# A nanobody at the aromatic face of an SH3 domain-containing protein

A tryptophan, one of four in this binding site, touches both a proline and a leucine from the starting nanobody's CDR3 loop. It belongs to our target, an SH3 domain-containing protein from Pseudomonadota, whose site mixes aromatic rings with acidic side chains.

Target: MSLGEYLVTEPHVSEFPNPMQLEIGDRVRVVEKSQGPDWPNWYLCSVEGQASGYVPGQILDHGADGLATIRERYTNRELTVDAGEILNGIRKLNGWLWARRVSDGLTGWVPLSVVKESAGG

Starting nanobody: QVQLVESGGGLVQAGGSLRLSCTASGRTFSVYAMAWFRQAPGKERDRVSAIRLYTGATWYHDSVKGRFTISRDNAKNTVYLQMNSLKPEDTAVYYCAAIGRPSLGVPRQRVYWGQGTQVTVSS

Predicted complex (target, then binder):
Amino acid sequence: MSLGEYLVTEPHVSEFPNPMQLEIGDRVRVVEKSQGPDWPNWYLCSVEGQASGYVPGQILDHGADGLATIRERYTNRELTVDAGEILNGIRKLNGWLWARRVSDGLTGWVPLSVVKESAGG
Amino acid sequence: QVQLVESGGGLVQAGGSLRLSCTASGRTFSVYAMAWFRQAPGKERDRVSAIRLYTGATWYHDSVKGRFTISRDNAKNTVYLQMNSLKPEDTAVYYCAAIGRPSLGVPRQRVYWGQGTQVTVSS
């Protein structure tokens, strides 16, 4: 379900080339939990054959020995956006917005701190 | 990958003023905010003021509101703390901090610290 339209108020740059791609049932090693108020409840996870990345705690079923099972399909892909761009919000999670960029339809995460809801949102 | 150089500290009489400067170099495009902290002997390091570099939005600890002003010169990668009406209680080492943009990728150093500059306010 759409969360409505968001205006990018500050640029954001994605700085990693190889986002992780996780499927339901994948097993990951939980390395650490995120620190700080801007992105609570994210966990750094390592996955064999992929770059490590942060995963929201909501989709982790924690198991034994630092392992967890993924509950839903996920990528940590971020959008690079300029101020003034329009995004359609899909999901807010832990200080981040999963969104679709209107100009080309590409999806990815942006920090909530760089966007604001547009009127009619 | 971000280096911070602070200046402007010193000894001043109560009621006086000082202006601190902090210049950032290196990967400054990855920094979205800068802040001043201070630490008096035997106390924890406390945040004094902060500024978002793109928007200019500012924050002040209640103990300095109305007396201190943070500002930026993005062309010089520099932030300033204008400290007016100084009190002996403001005596501390003042640290500049640069705060890196959040990322969902491999962890990076998120906070970069300057070496600190001593401010001493005499009665």

Numbering runs sequentially along each chain, without an antibody scheme. That tryptophan is target W96, and its binder partners are P102 and L104. Both chains happen to have a Y54. All structures and effects here come from computation, not experiment.

## The polar rim

For R108E, predicted binding is about unchanged from the starting design, which remains the current lead. Neither side chain holds a steady target contact from this CDR3 position, which may be why reversing the charge matters little.

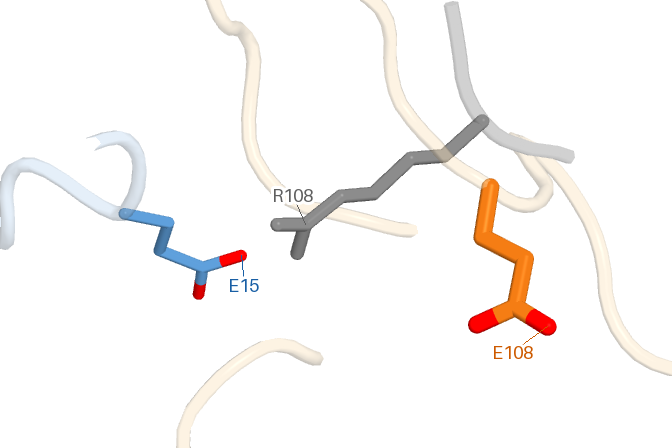
R108E near target E15, with the old side chain gray, the new one orange and the target blue. Dashes in these pictures mark polar contacts in a single prediction; the text counts only contacts that most of the models share.

Compared with the current lead, R52L/R101K shows a loss of predicted affinity. In CDR2, leucine gives up R52's salt bridge to target E10. In CDR3, R101's hydrogen bond to the backbone of target P11 gives way to a lysine grazing target H12. Either loss could be responsible.

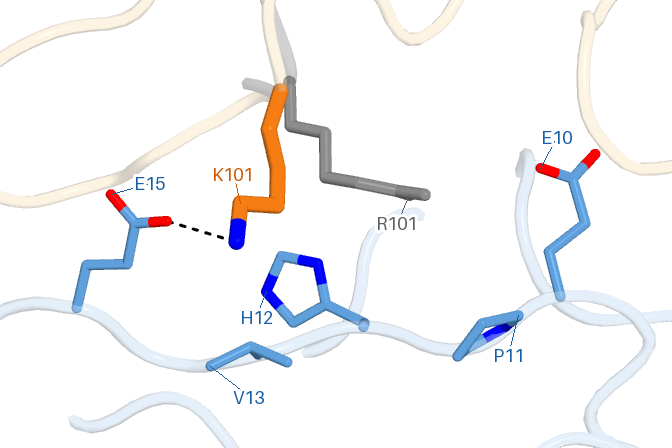
R101K beside target E10, P11 and H12.

The S30N/I99D mutant outperforms the current lead in modelled binding and replaces it. In CDR1, S30 only brushes target E15, whereas the longer asparagine hydrogen-bonds to E15 and the backbone of target V13. Neighboring binder F29 also settles against both. CDR3 position 99 has no steady contact either way, so the contacts point toward N30, although this pair cannot separate the two.

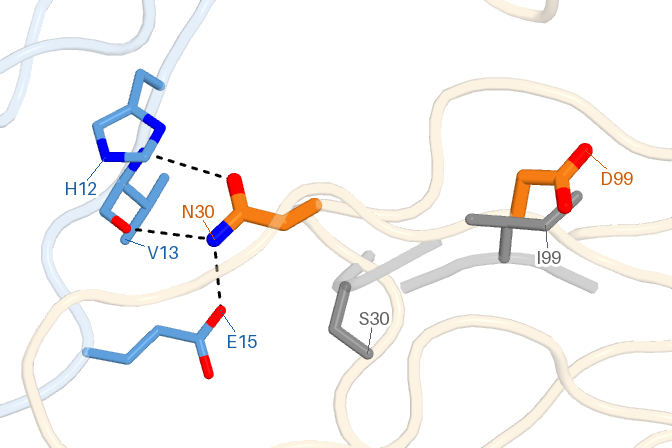
S30N/I99D with target H12, V13 and E15.

## CDR3 and the aromatic pocket

In this model, R101Q/S103I appears to leave the binder far worse at binding. The lead's R101 forms a salt bridge with target E10 and rests against V114, and neutral glutamine keeps neither contact. I103 trades serine's glancing contacts for packing against target E15, while CDR1 loses interactions with target E15 and V13.

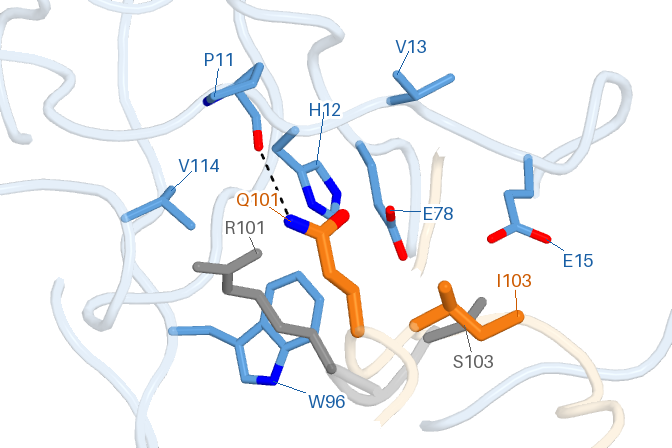
R101Q/S103I with target P11, V13, E15 and V114.

With F29S/L104I, the binder is predicted to bind more tightly, and this becomes the current lead. S29 keeps phenylalanine's contact with target V13 and hydrogen-bonds to E15, though binder N30 loses its own E15 bond. I104 fills the same pocket as leucine, among target W39, W42, Y54, E78, W96 and W109, and adds packing against N76. Its backbone bonds to target Y54, N76 and E78 persist, and binder S103 gains a hydrogen bond to E78. Either substitution could supply the gain.

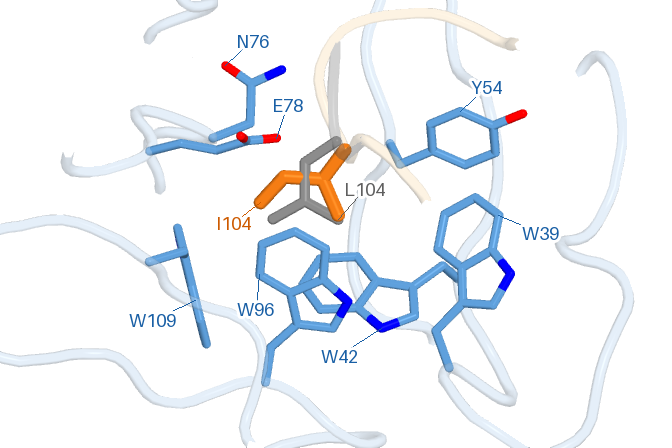
L104I among target W39, W42, Y54, W96 and W109.

For Y54F/I104F, computed binding deteriorates sharply. In CDR2, F54 lacks the hydroxyl but still lies against target E10 and P11, adding A83. F104 loses packing with target W39 and Y54, along with backbone bonds to target Y54 and N76. The ring may be too bulky to seat the loop, though the missing hydroxyl could also count.

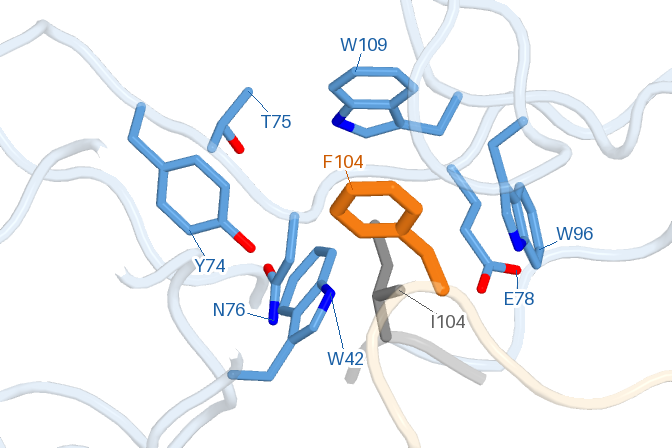
I104F among target W42, Y74, W96 and W109.

## CDR2 and the acidic loops

Against the current lead, Y54H/T55D shows a large loss of predicted affinity. In the lead, binder Y54 rests on target E10 and P11, and T55 grazes E10. The mutant cannot be placed reliably, so its contacts are unknown, and repulsion between D55 and that glutamate is only a guess.

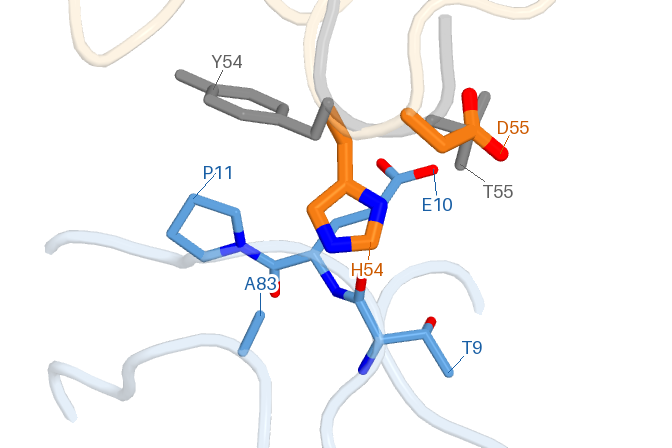
Y54H/T55D laid onto the earlier design's pose, near target E10 and P11.

The Y54G/R110K mutant falls far short of the current lead in modelled binding. Glycine removes the ring that covers target E10 and P11. In CDR3, lysine keeps R110's charge but not its salt bridge to target D38, perhaps for lack of reach. Both changes plausibly hurt.

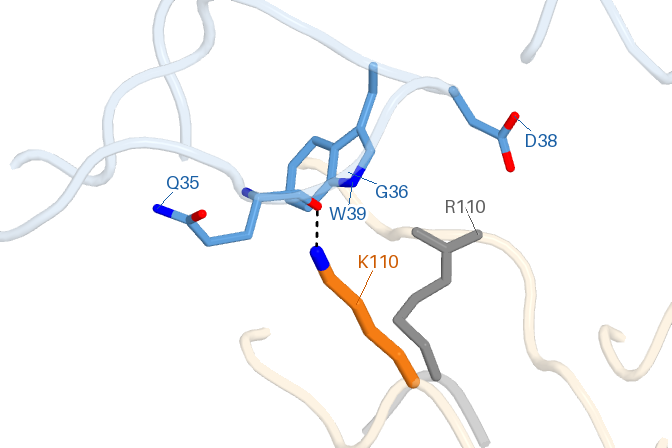
R110K near target Q35, D38 and W39.

G100R appears in the model to make the binder better at binding, and it is carried forward in the current lead. Glycine has no steady contact here, while arginine extends from CDR3 to form a salt bridge with target E15. Binder R101 also gains packing against target P111. Pairing a positive charge with the acidic rim is a likely explanation.

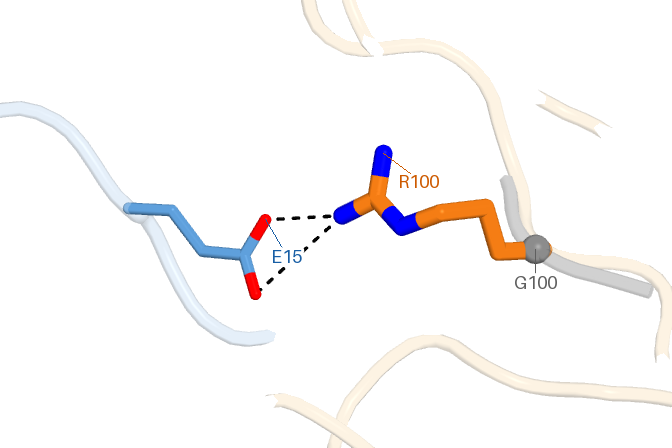
G100R beside target E15.

## The middle of CDR3

Once I104S/P107Y is introduced, the binder is expected to bind much more loosely. S104 keeps the backbone bonds and adds hydrogen bonds to target N76 and E78, but loses all of isoleucine's packing against aromatic rings. Y107 meets target F16 instead of proline's partners, target L44 and Y54. Extra polar contacts seem a poor trade for the nonpolar packing lost at these two positions.

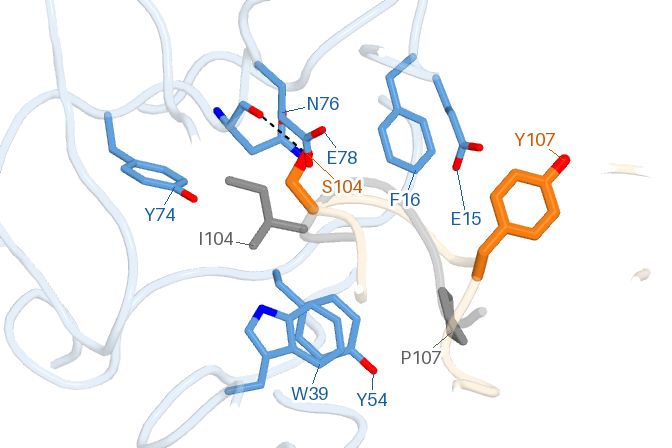
I104S/P107Y with target F16, Y54, N76 and E78.

For P102W, predicted binding drops steeply. Proline and tryptophan both lie against target W39, so the contacts do not explain the result. Proline's compact ring restricts the backbone and may help shape the loop.

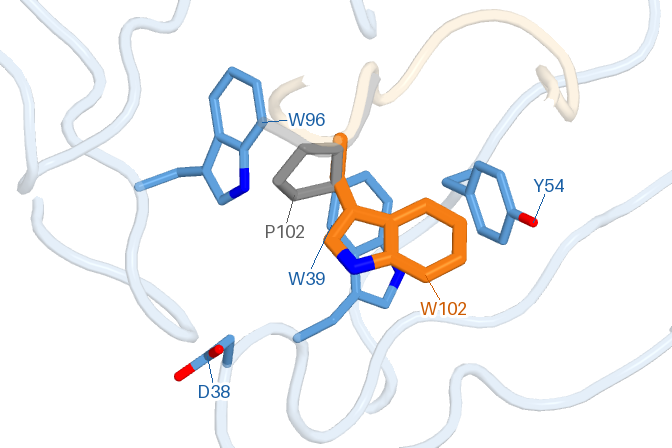
P102W near target D38, W39, Y54 and W96.

## Where CDR1 and CDR2 meet the target

Compared with the current lead, the binder carrying Y54E loses a great deal of predicted affinity. Glutamate still contacts target E10 but no longer P11. This single substitution suggests that the ring's contact with proline matters, and placing one acid beside another may add to the cost.

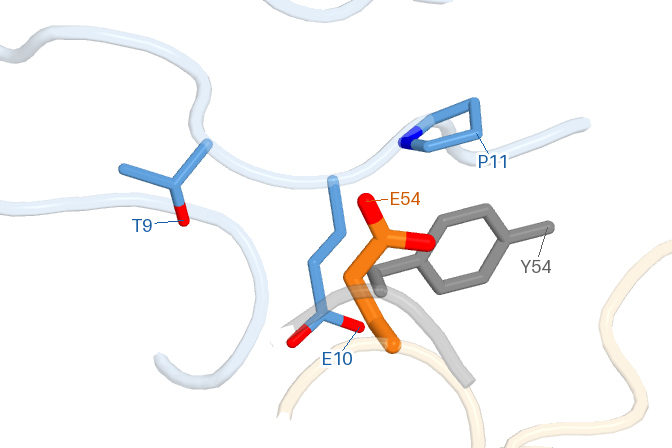
Binder Y54E beside target T9, E10 and P11.

The S29T/Y54L mutant underperforms the current lead by a wide margin in computed binding. Threonine preserves serine's contact with target V13, while leucine keeps target E10 and loses P11. That echoes Y54E without the charge, though S29T may contribute.

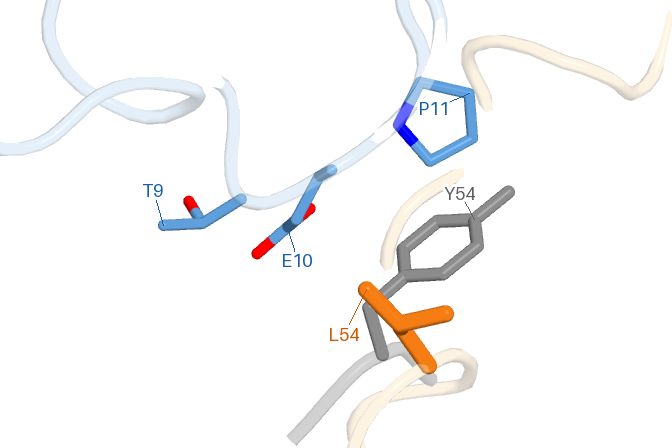
Binder Y54L beside target T9, E10 and P11.

In this model, the reversion N30S leaves the binder worse at binding. Serine loses the bond to the backbone of target V13 and merely skims E15, while binder R101 loses its contacts with target P11 and P111. Binder S29 regains a bond to E15, apparently without making up the difference. This isolates a benefit of N30, which first arrives paired with I99D.

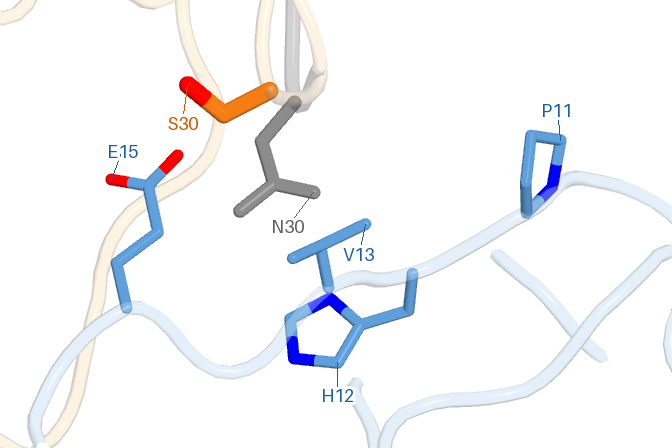
N30S near target P11, V13 and E15.

## The pocket and its flanks

With R100L/I104L, the binder is predicted to bind about as before, so the current lead stays. L100 gives up the salt bridge to target E15, while L104 keeps isoleucine's aromatic partners and backbone bonds, and binder P102 gains contact with target W96. The pocket seems to accept either isomer. Why losing the salt bridge costs so little is unclear from the contacts.

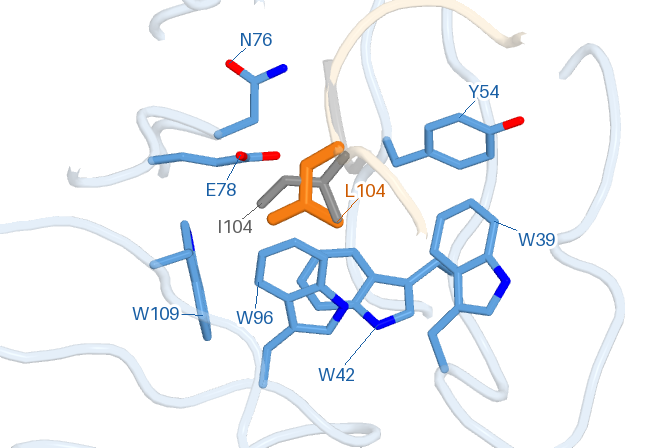
I104L among target W39, W42, Y54, W96 and W109.

For R100F/P107A, modelled binding deteriorates. Phenylalanine cannot replace the salt bridge and only brushes target E15, while alanine scarcely reaches proline's partners, target L44 and Y54. New contacts from binder V106 to target E15 and F16 apparently fail to compensate. The previous mutant tolerates losing R100, which casts suspicion on P107A without isolating it.

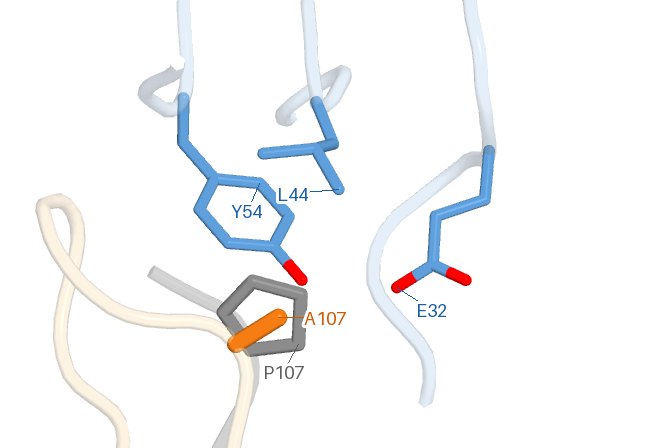
P107A near target E32, L44 and Y54.

Relative to the current lead, Y32N/Y54L shows a large loss of computed affinity. In CDR1, asparagine drops Y32's faint contact with target E10. Binder L54 again touches E10 but misses P11. Two poor results sharing Y54L suggest that leucine cannot stand in for tyrosine, though it is never tested alone.

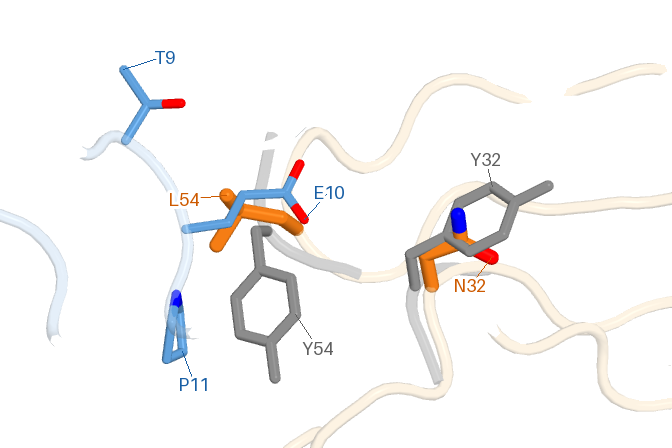
Binder Y32N/Y54L with target T9, E10 and P11.

The P102F mutant trails the current lead in predicted binding. Phenylalanine keeps proline's contact with target W39 and adds target W42, Y54 and W96, but binder I104 loses its contact with W39. More contacts need not mean a better fit: both aromatic replacements fare worse, consistent with a loop that prefers compact, rigid proline.

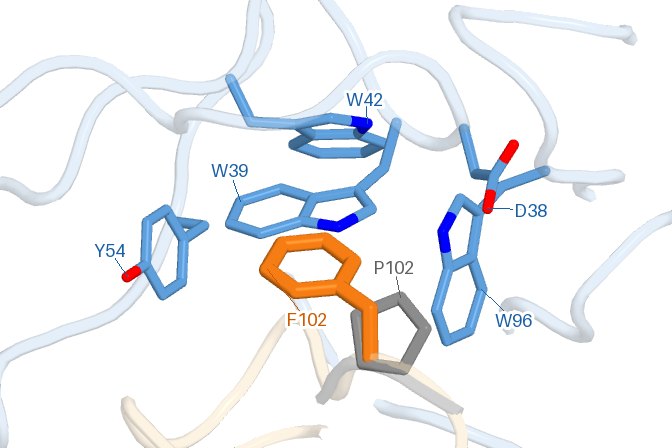
P102F among target W39, W42, Y54 and W96.

## The whole interface

The best design overall carries F29S/S30N/I99D/G100R/L104I. It is predicted to bind far better than the start, with a confidently modelled interface.

Final nanobody: QVQLVESGGGLVQAGGSLRLSCTASGRTSNVYAMAWFRQAPGKERDRVSAIRLYTGATWYHDSVKGRFTISRDNAKNTVYLQMNSLKPEDTAVYYCAADRRPSIGVPRQRVYWGQGTQVTVSS

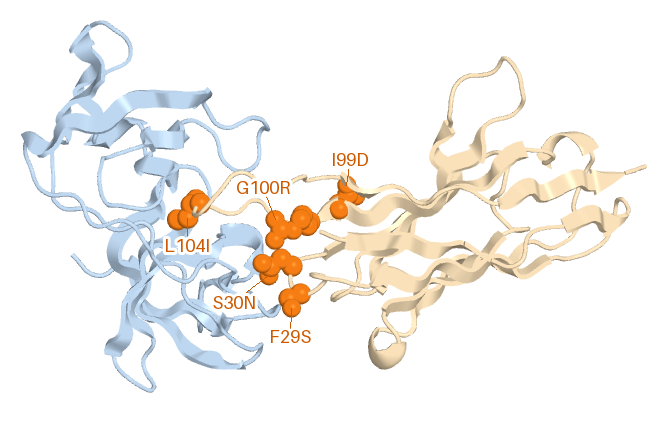
The final complex, with the target pale blue, the binder pale orange and side chains that differ from the start as orange spheres.

The predictions favor a branched aliphatic residue, isoleucine or leucine, at binder position 104. Its side chain fills the aromatic pocket while its backbone bonds to target Y54, N76 and E78. Around it, they favor proline at 102 and, less certainly, proline at 107 and serine at 103.

At the rim, they favor binder Y54 against target E10 and P11, and binder N30 bonded to the backbone of target V13, with S29 alongside. Binder arginines meet the target's acids: R101 pairs with E10, R110 with D38, and R100 and R108 with E15, although those last two can each be replaced in some settings.

The changes to avoid, by these predictions, are aromatic residues at 102 and the loss of binder Y54 or N30. Paired substitutions also caution against an aromatic or small polar residue at 104, and against giving up R101.